Side-chain substitutions in a minibinder against a GCN5-related N-acetyltransferase

The starting design was a 75-residue minibinder with three helices, modelled against a GCN5-related N-acetyltransferase from Bacillota. Its N-terminal segment lay across a helix and neighbouring strands of the target, while its second and third helices gathered around a target loop. All structures and outcomes described here were computed, and none was measured in an experiment.

Target sequence: MKVLLCEDADWLLSEEAFSIYASCMFQPTYEDYKAQMEDCLTDSSVKVFVCEHRDKKTGMMVLKLSEAVAEIVGIAVSDNARRKGIGKQLIQRVMESENMESIKAQTDDDSIGFYRKCGFSDERIVIEYPDGSAVRYNCVLR

Starting binder sequence: MSGFWSKRSLEEYEEAIEEFYEAVRSGAPLEELEEILERVKRLAVKMARNGPFSEESQELFARYYALRDILEALQ

Co-folded model of the target and the binder:
Amino acid sequence: MKVLLCEDADWLLSEEAFSIYASCMFQPTYEDYKAQMEDCLTDSSVKVFVCEHRDKKTGMMVLKLSEAVAEIVGIAVSDNARRKGIGKQLIQRVMESENMESIKAQTDDDSIGFYRKCGFSDERIVIEYPDGSAVRYNCVLR
Amino acid sequence: MSGFWSKRSLEEYEEAIEEFYEAVRSGAPLEELEEILERVKRLAVKMARNGPFSEESQELFARYYALRDILEALQ
Repeated sequence: MKVLLCEDADWLLSEEAFSIYASCMFQPTYEDYKAQMEDCLTDSSVKVFVCEHRDKKTGMMVLKLSEAVAEIVGIAVSDNARRKGIGKQLIQRVMESENMESIKAQTDDDSIGFYRKCGFSDERIVIEYPDGSAVRYNCVLR
Repeated sequence: MSGFWSKRSLEEYEEAIEEFYEAVRSGAPLEELEEILERVKRLAVKMARNGPFSEESQELFARYYALRDILEALQ
């Protein structure tokens, strides 16, 4: 398994990349993904990392870097790769290579277990959306 | 796992906001105003759910609530 900074714009704008990243989007469409990724590609503070296993991409992570803090914009792994701890490896590898003081993320009940296993501390918050409320967790890894 | 909203999504949201105000100014029926307002809500929620919840996310909702208040005042 390799964790790589992805600079391949054609692949990042592809439907294959969308099929990996969609699991961390709300109501995903390729059009929304493509628009977001086009913005990411023009923003020098954003980096996209991929996991490769046997020459196949199995996970993606989009980071926004600000000073010494990285924010996980989104992280997605295939169902098979999730069982192999590939998401944790993505985060650990990036912490090592980008020399950040901390990484932060915001997540939900379904994913908070993943962040806790990766060593993040978390703060539970309740967000009031116009169509209802939801629990979110502000996660930090130092 | 979450992502950030795009400039295109923000533009669509802003266009819906402007469409609501123009419809009010032109005297559009309440049913039309309700439809635009519902679209503003859906766009705000979609954007806020596709990224870390922030003060910017709260502003999307605050602007929606301001339009809702306008509509309620017209009824």

Near the N-terminus, binder F4 rested against target K64, E71 and V73, and binder S6, K7 and R8 lined the target helix at A35 and D39. The other main patch centred on target Y129, P130 and D131. There, binder R49 formed a salt bridge with D131, while binder F61, Y64 and Y65 surrounded P130.

Each step altered the parent sequence, meaning the best design up to that point. Step 1 made the substitutions Y21R+V45S. Y21, in helix 1, had no lasting contact with the target, and V45, in helix 2, lay against target P130 and D131. With this pair included, the binder was predicted to outbind the starting design, and both substitutions were carried forward. R21 also stayed off the interface, but S45 hydrogen-bonded to the backbone and side chain of target D131. A hydroxyl plausibly suited that acidic neighbour better than valine did, although neither substitution was tried alone.

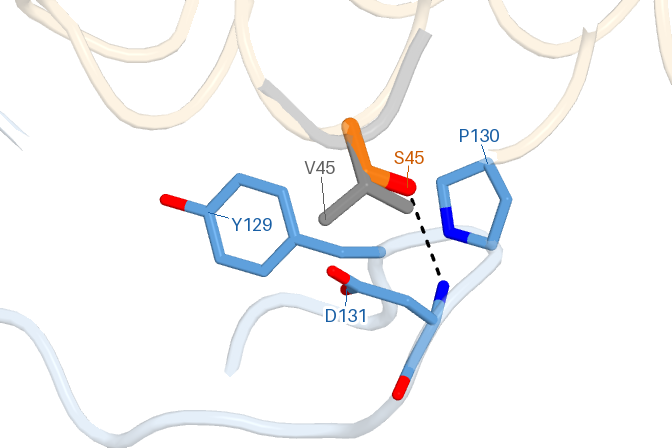
V45S beside target Y129, P130 and D131, with the old side chain in gray, the new one in orange and target residues in blue. Here and below, any dashes link polar atoms that lie close in one sampled model; the text goes by what most predictions agree on, which may be fewer bonds.

Step 2 introduced F61K in helix 3, where the phenylalanine had leaned on target Y129 and P130. According to the model, this probably lowered affinity sharply, and the parent sequence was kept. The variant could not be placed on the target with confidence. Aromatic rings pack well against tyrosine and proline, so a flexible, charged side chain likely removed an important hydrophobic support.

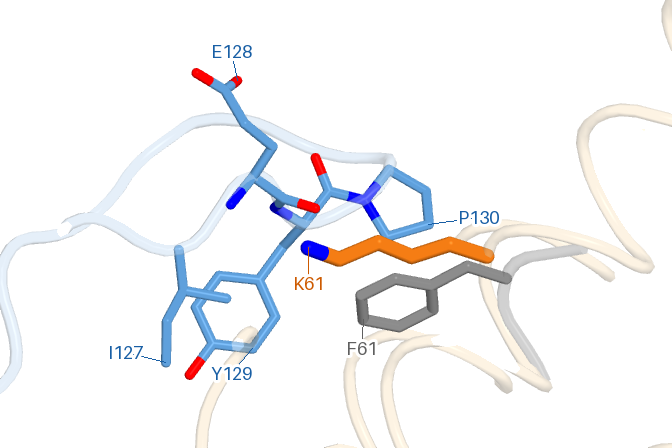
F61K laid onto the parent's pose, with target I127, E128, Y129 and P130.

Step 3 made S54T in the loop between helices 2 and 3, where the serine had no regular partner on the target. The prediction classed this substitution as affinity-enhancing, and it joined the parent sequence. T54 had no regular partner either, so the contacts did not explain the gain. The branched threonine may have steadied the binder's own loop.

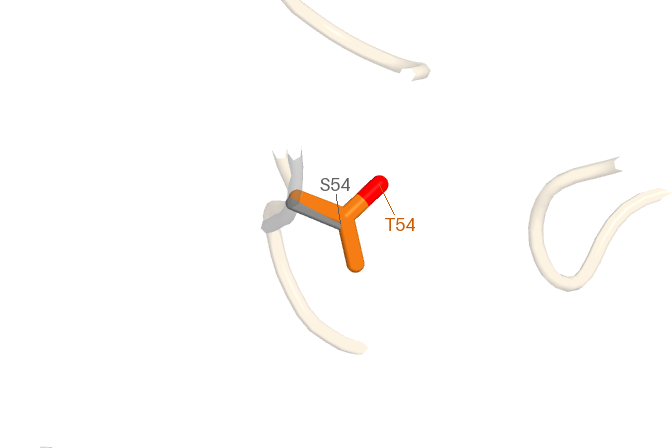
S54T, with no target residue near enough to be drawn.

Step 4 changed the neighbouring loop residue with F53V. F53 had touched target I127 and hydrogen-bonded through its backbone to target Q106. Against the parent sequence, the variant was predicted to be a far poorer binder, and it was dropped. V53 kept both interactions, but binder F4 and P52 lost touch with target E71, and binder R49 lost a hydrogen bond to the backbone of target G132, gained in step 1. The phenylalanine's shape may have helped seat the wider interface.

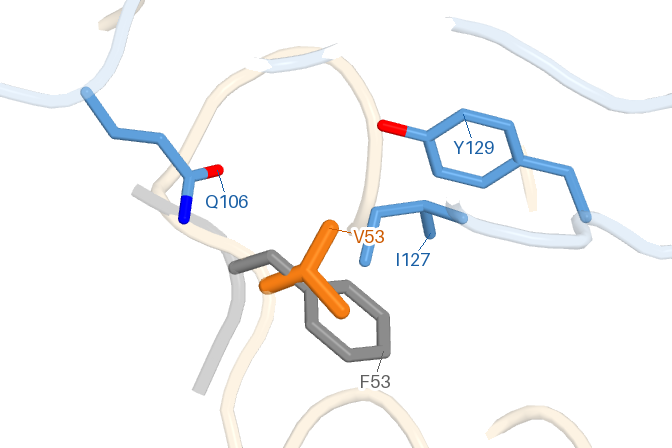
F53V with target Q106, I127 and Y129.

Step 5 combined R8K+Y65F. In the parent sequence, R8 of helix 1 touched target E31 and A35 and formed a salt bridge with E31, while Y65 of helix 3 only grazed target E128, Y129 and P130. The change hurt predicted binding and was not kept. K8 still reached A35 but lost E31, and F65 made no consistent contact. The shorter lysine may have been less able to reach the glutamate, though this pair could not show which substitution was responsible.

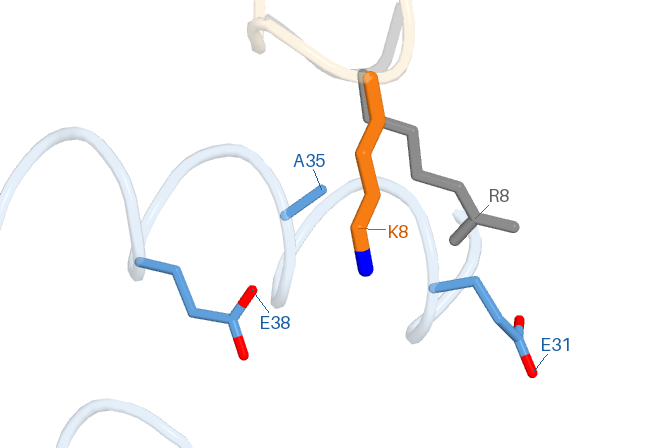
R8K with target E31, A35 and E38.

Step 6 tried K41R in helix 2, where the lysine had rested on target P130. Modelled binding suffered, so K41 stayed. R41 kept the proline contact and added a salt bridge to target D131, but binder S45 lost its hydrogen bonds and packing with that same aspartate. The arginine seemed to compete for a partner that was already well served, illustrating how a new salt bridge can cost more than it brings.

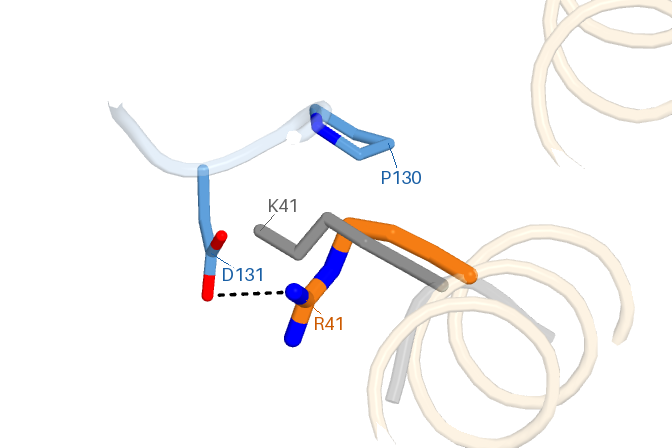
K41R with target P130 and D131.

Step 7 paired two loop substitutions, S6H+F53W. S6 had touched target A35 and Q36, and F53 had engaged target Q106 and I127. With both included, the binder was expected to fall far short of the parent sequence, and neither was retained. H6 additionally reached target D32 and W53 reached target Y129, yet binder S45 again let go of target D131. Either larger ring might have shifted the binder enough to disturb that polar contact.

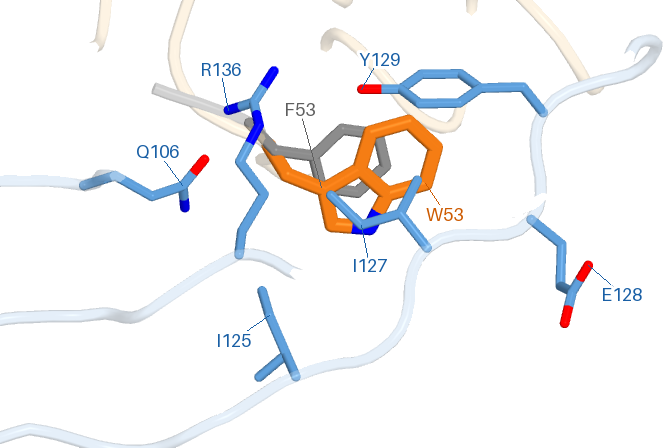
F53W with target Q106, I127, Y129, R136 and their neighbours.

Step 8 made R49K+Y65I. R49, in helix 2, lay against target F26 and Y129, paired with target D131 and hydrogen-bonded to the backbone of target G132. Y65 only brushed target E128 through P130. Per the model, the pair probably weakened affinity greatly, and it was set aside. K49 preserved the packing and salt bridge but not the G132 bond, I65 had no stable contact, and binder S45 lost D131. Positive charge alone may have been insufficient at position 49, although Y65I could also have contributed.

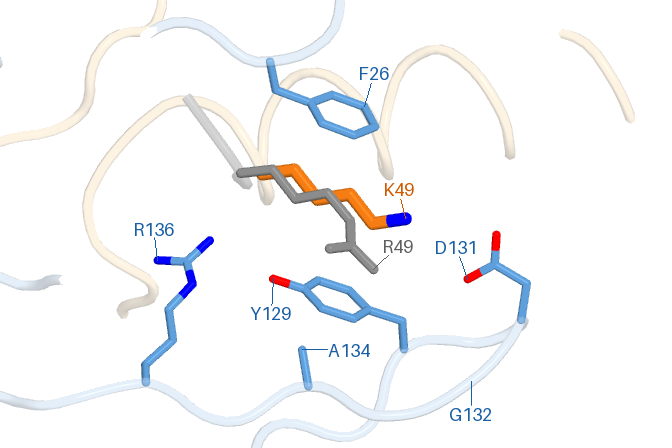
R49K with target F26, Y129, D131, G132 and nearby residues.

Step 9 tested Y65F alone, removing the hydroxyl from the tyrosine that skimmed target E128, Y129 and P130. The prediction classed it as strongly affinity-reducing, and Y65 remained. F65 only grazed P130, and binder K46 lost its packing and hydrogen bond with target Q27. The local contacts did little to explain so large an effect. The result did suggest that Y65F could have accounted for the milder loss in step 5, leaving no clear case against R8K.

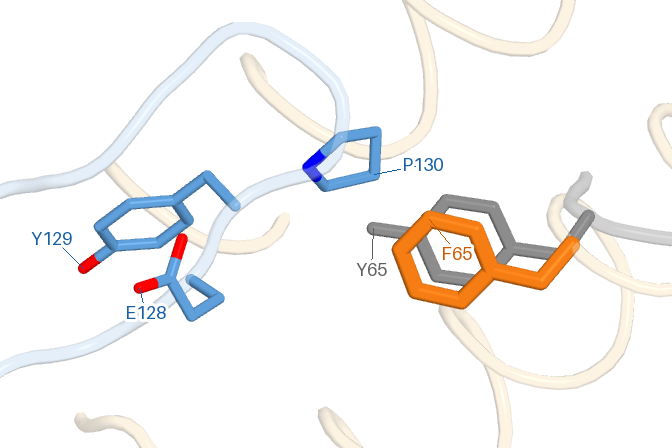
Y65F with target E128, Y129 and P130.

Step 10 placed S45R+N50W in helix 2. S45 had hydrogen-bonded to target D131, while N50 had touched target F26 and hydrogen-bonded to its backbone. Relative to the parent sequence, this was predicted to leave a much poorer binder, and it was discarded. No reliable bound arrangement emerged. Two small polar residues had become bulky ones, so crowding and lost hydrogen bonds were both plausible causes, at either position.

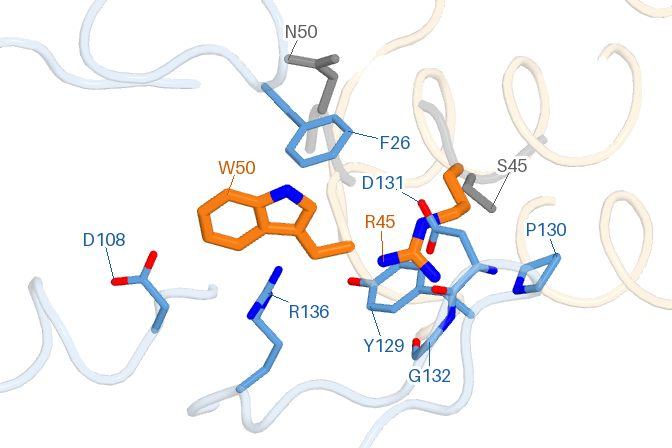
S45R+N50W laid onto the parent's pose, with target residues including F26, Y129, D131 and R136.

Step 11 made K46N+F53V. K46, in helix 2, had touched target F26 and Q27, hydrogen-bonded to the Q27 backbone and formed a salt bridge with target D32. F53 had met target Q106 and I127. The change badly hurt computed binding and was not adopted. N46 only skimmed the lysine's partners, as might be expected of a shorter, neutral residue, while V53 kept its contacts and added target R136. Because F53V alone had already produced a large predicted loss, the cost of K46N remained uncertain.

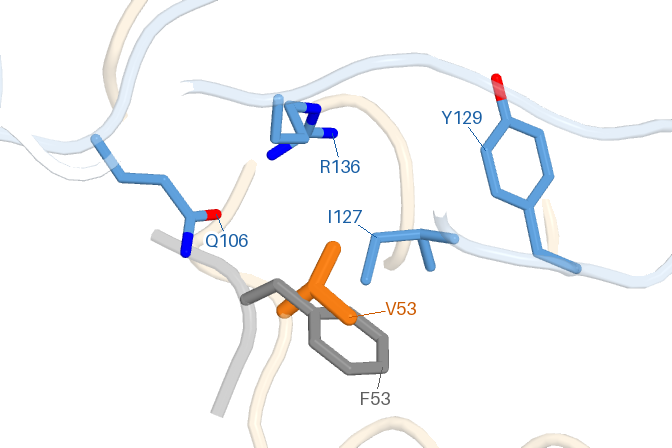
F53V with target Q106, I127, Y129 and R136.

Step 12 introduced F4Y+A48G. F4, in the N-terminal loop, had lain against target K64, E71 and V73, and A48, in helix 2, against target Y129. Predicted binding improved, and both substitutions entered the parent sequence. Y4 hydrogen-bonded to E71 while still packing against E71 and V73, whereas G48 hardly reached Y129. Binder S2 and G3 also gained hydrogen bonds to target D43 and Q36, respectively. Tyrosine plausibly suited a site that was partly hydrophobic and partly acidic, but its contribution was not separated from the glycine's.

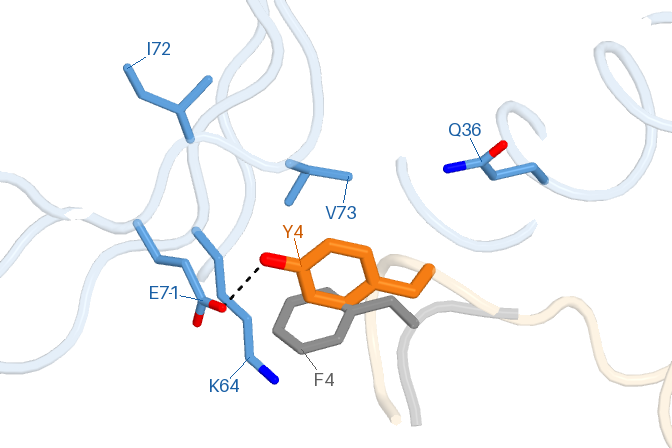
F4Y with target Q36, K64, E71, I72 and V73.

Step 13 changed the same positions with Y4M+G48E, replacing the tyrosine at target E71 and V73 and the glycine near target Y129. With these included, the binder was predicted to underperform the parent sequence by a wide margin, so Y4 and G48 stayed. M4 touched target C40 and V73 but had no bond to E71, and the hydrogen bonds from binder S2 to D43 and G3 to Q36 on the target disappeared. E48 packed against Y129 and gained a salt bridge and a backbone hydrogen bond with target R136. The N-terminal losses may have outweighed those gains, or the glutamate may have carried its own cost.

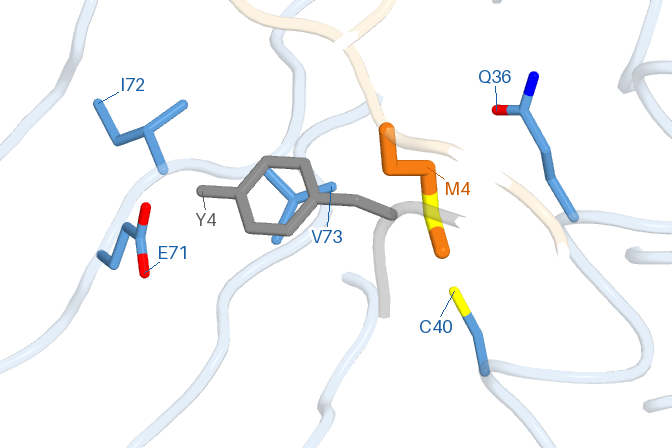
Y4M with target Q36, C40, E71, I72 and V73.

Step 14 made S2N in the N-terminal loop, where the serine had hydrogen-bonded to target D43 and, through its backbone, to target K64. In the model this probably left affinity about the same, and the parent sequence was unchanged. N2 only brushed K64, but binder M1 picked up contacts with target D39 and K64, and binder Y4 bonded to the backbone of target I72. The flexible terminus apparently traded one set of interactions for another of similar value.

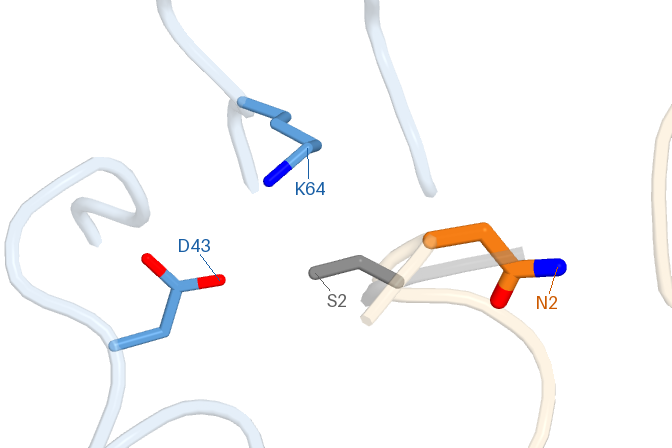
S2N with target D43 and K64.

Step 15 tried Y64L in helix 3, where the tyrosine had sat against target P130. The prediction classed it as affinity-reducing, and Y64 was retained. L64 still touched P130, although the distant binder residues S2 and G3 lost their hydrogen bonds to target D43 and Q36. A flat aromatic face may have fitted the proline ring better than a branched aliphatic group did.

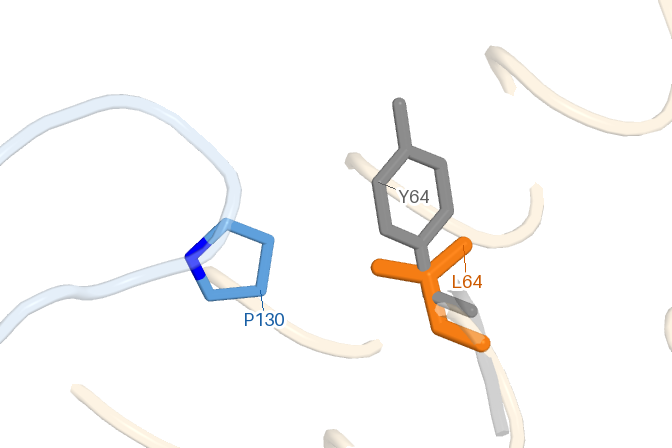
Y64L with target P130.

Step 16 made R49I, replacing the helix 2 arginine that engaged target F26, Y129, D131 and G132. Compared with the parent sequence, the variant was predicted to be a far weaker binder and was rejected. The model found no trustworthy placement for it. Isoleucine offered hydrophobic surface but lacked the reach, charge and hydrogen-bond donors that this site appeared to require.

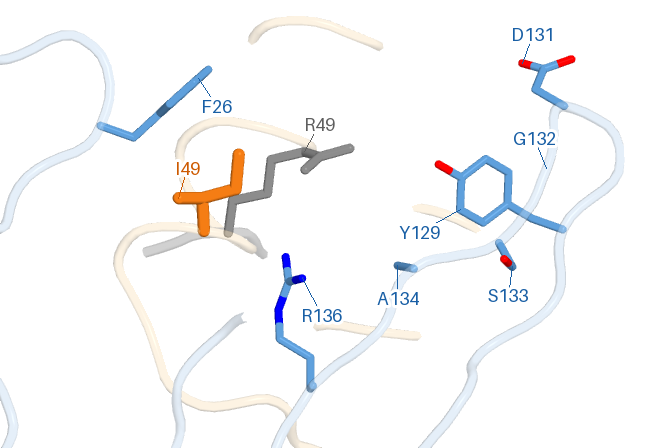
R49I laid onto the parent's pose, with target residues including F26, Y129, D131 and G132.

Step 17 made R49Q, exchanging the same arginine, with its aromatic packing and its bonds to target D131 and G132, for a neutral polar residue. The change severely hurt predicted binding, and R49 stayed. Q49 still lay against target F26 and Y129 but made neither polar interaction, and hydrogen bonds from binder S2, G3 and Y4 were lost as well. Together with the lysine and isoleucine variants, this suggested that the site depended on arginine's guanidinium group, which could serve D131 and G132 at once.

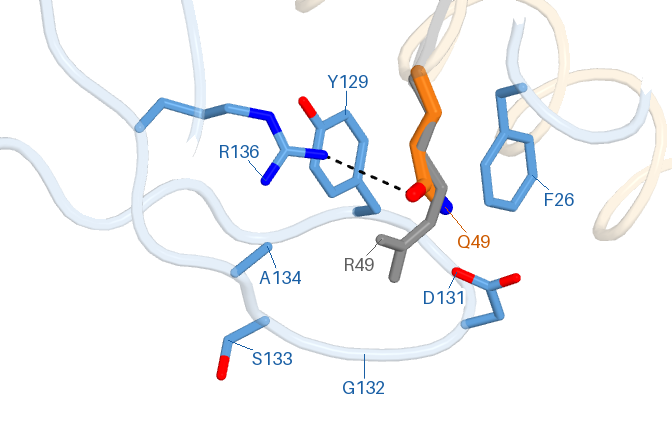
R49Q with target residues including F26, Y129, D131 and G132.

The best design overall came from step 12 and carried F4Y+Y21R+V45S+A48G+S54T. It was predicted to bind far better than the starting design, and its interface was modelled with confidence.

Final binder sequence: MSGYWSKRSLEEYEEAIEEFREAVRSGAPLEELEEILERVKRLASKMGRNGPFTEESQELFARYYALRDILEALQ

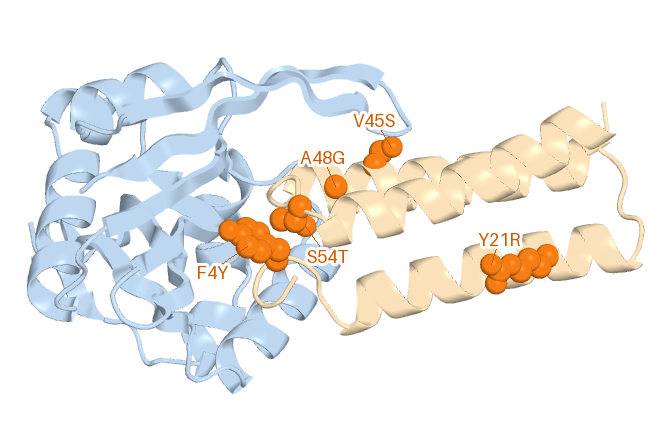
The whole final complex, with the target in pale blue, the binder in pale orange and side chains that differ from the start as orange spheres.

The predictions favored a binder that held the target's Y129 to G132 segment with both polar and aromatic side chains. On the polar side, that meant arginine at binder position 49 and, with less certainty, a small hydrogen-bonding residue at 45, accompanied by lysine rather than arginine at 41. On the aromatic side, it meant binder F61, Y64 and Y65 around target P130, with the Y65 hydroxyl intact, and binder F53 against target I127. Threonine was favored at binder position 54 despite making no direct contact. The evidence for binder Y4 at target E71 and V73, for binder G48, and for binder K46 and N50 near target F26, Q27 and D32 came only from paired substitutions.

The predictions disfavored placing a charge at binder position 61, shrinking the ring at 53 to valine, or making any of the tested replacements at 49. They also argued against larger side chains that gained contacts of their own while binder S45 lost its hold on target D131.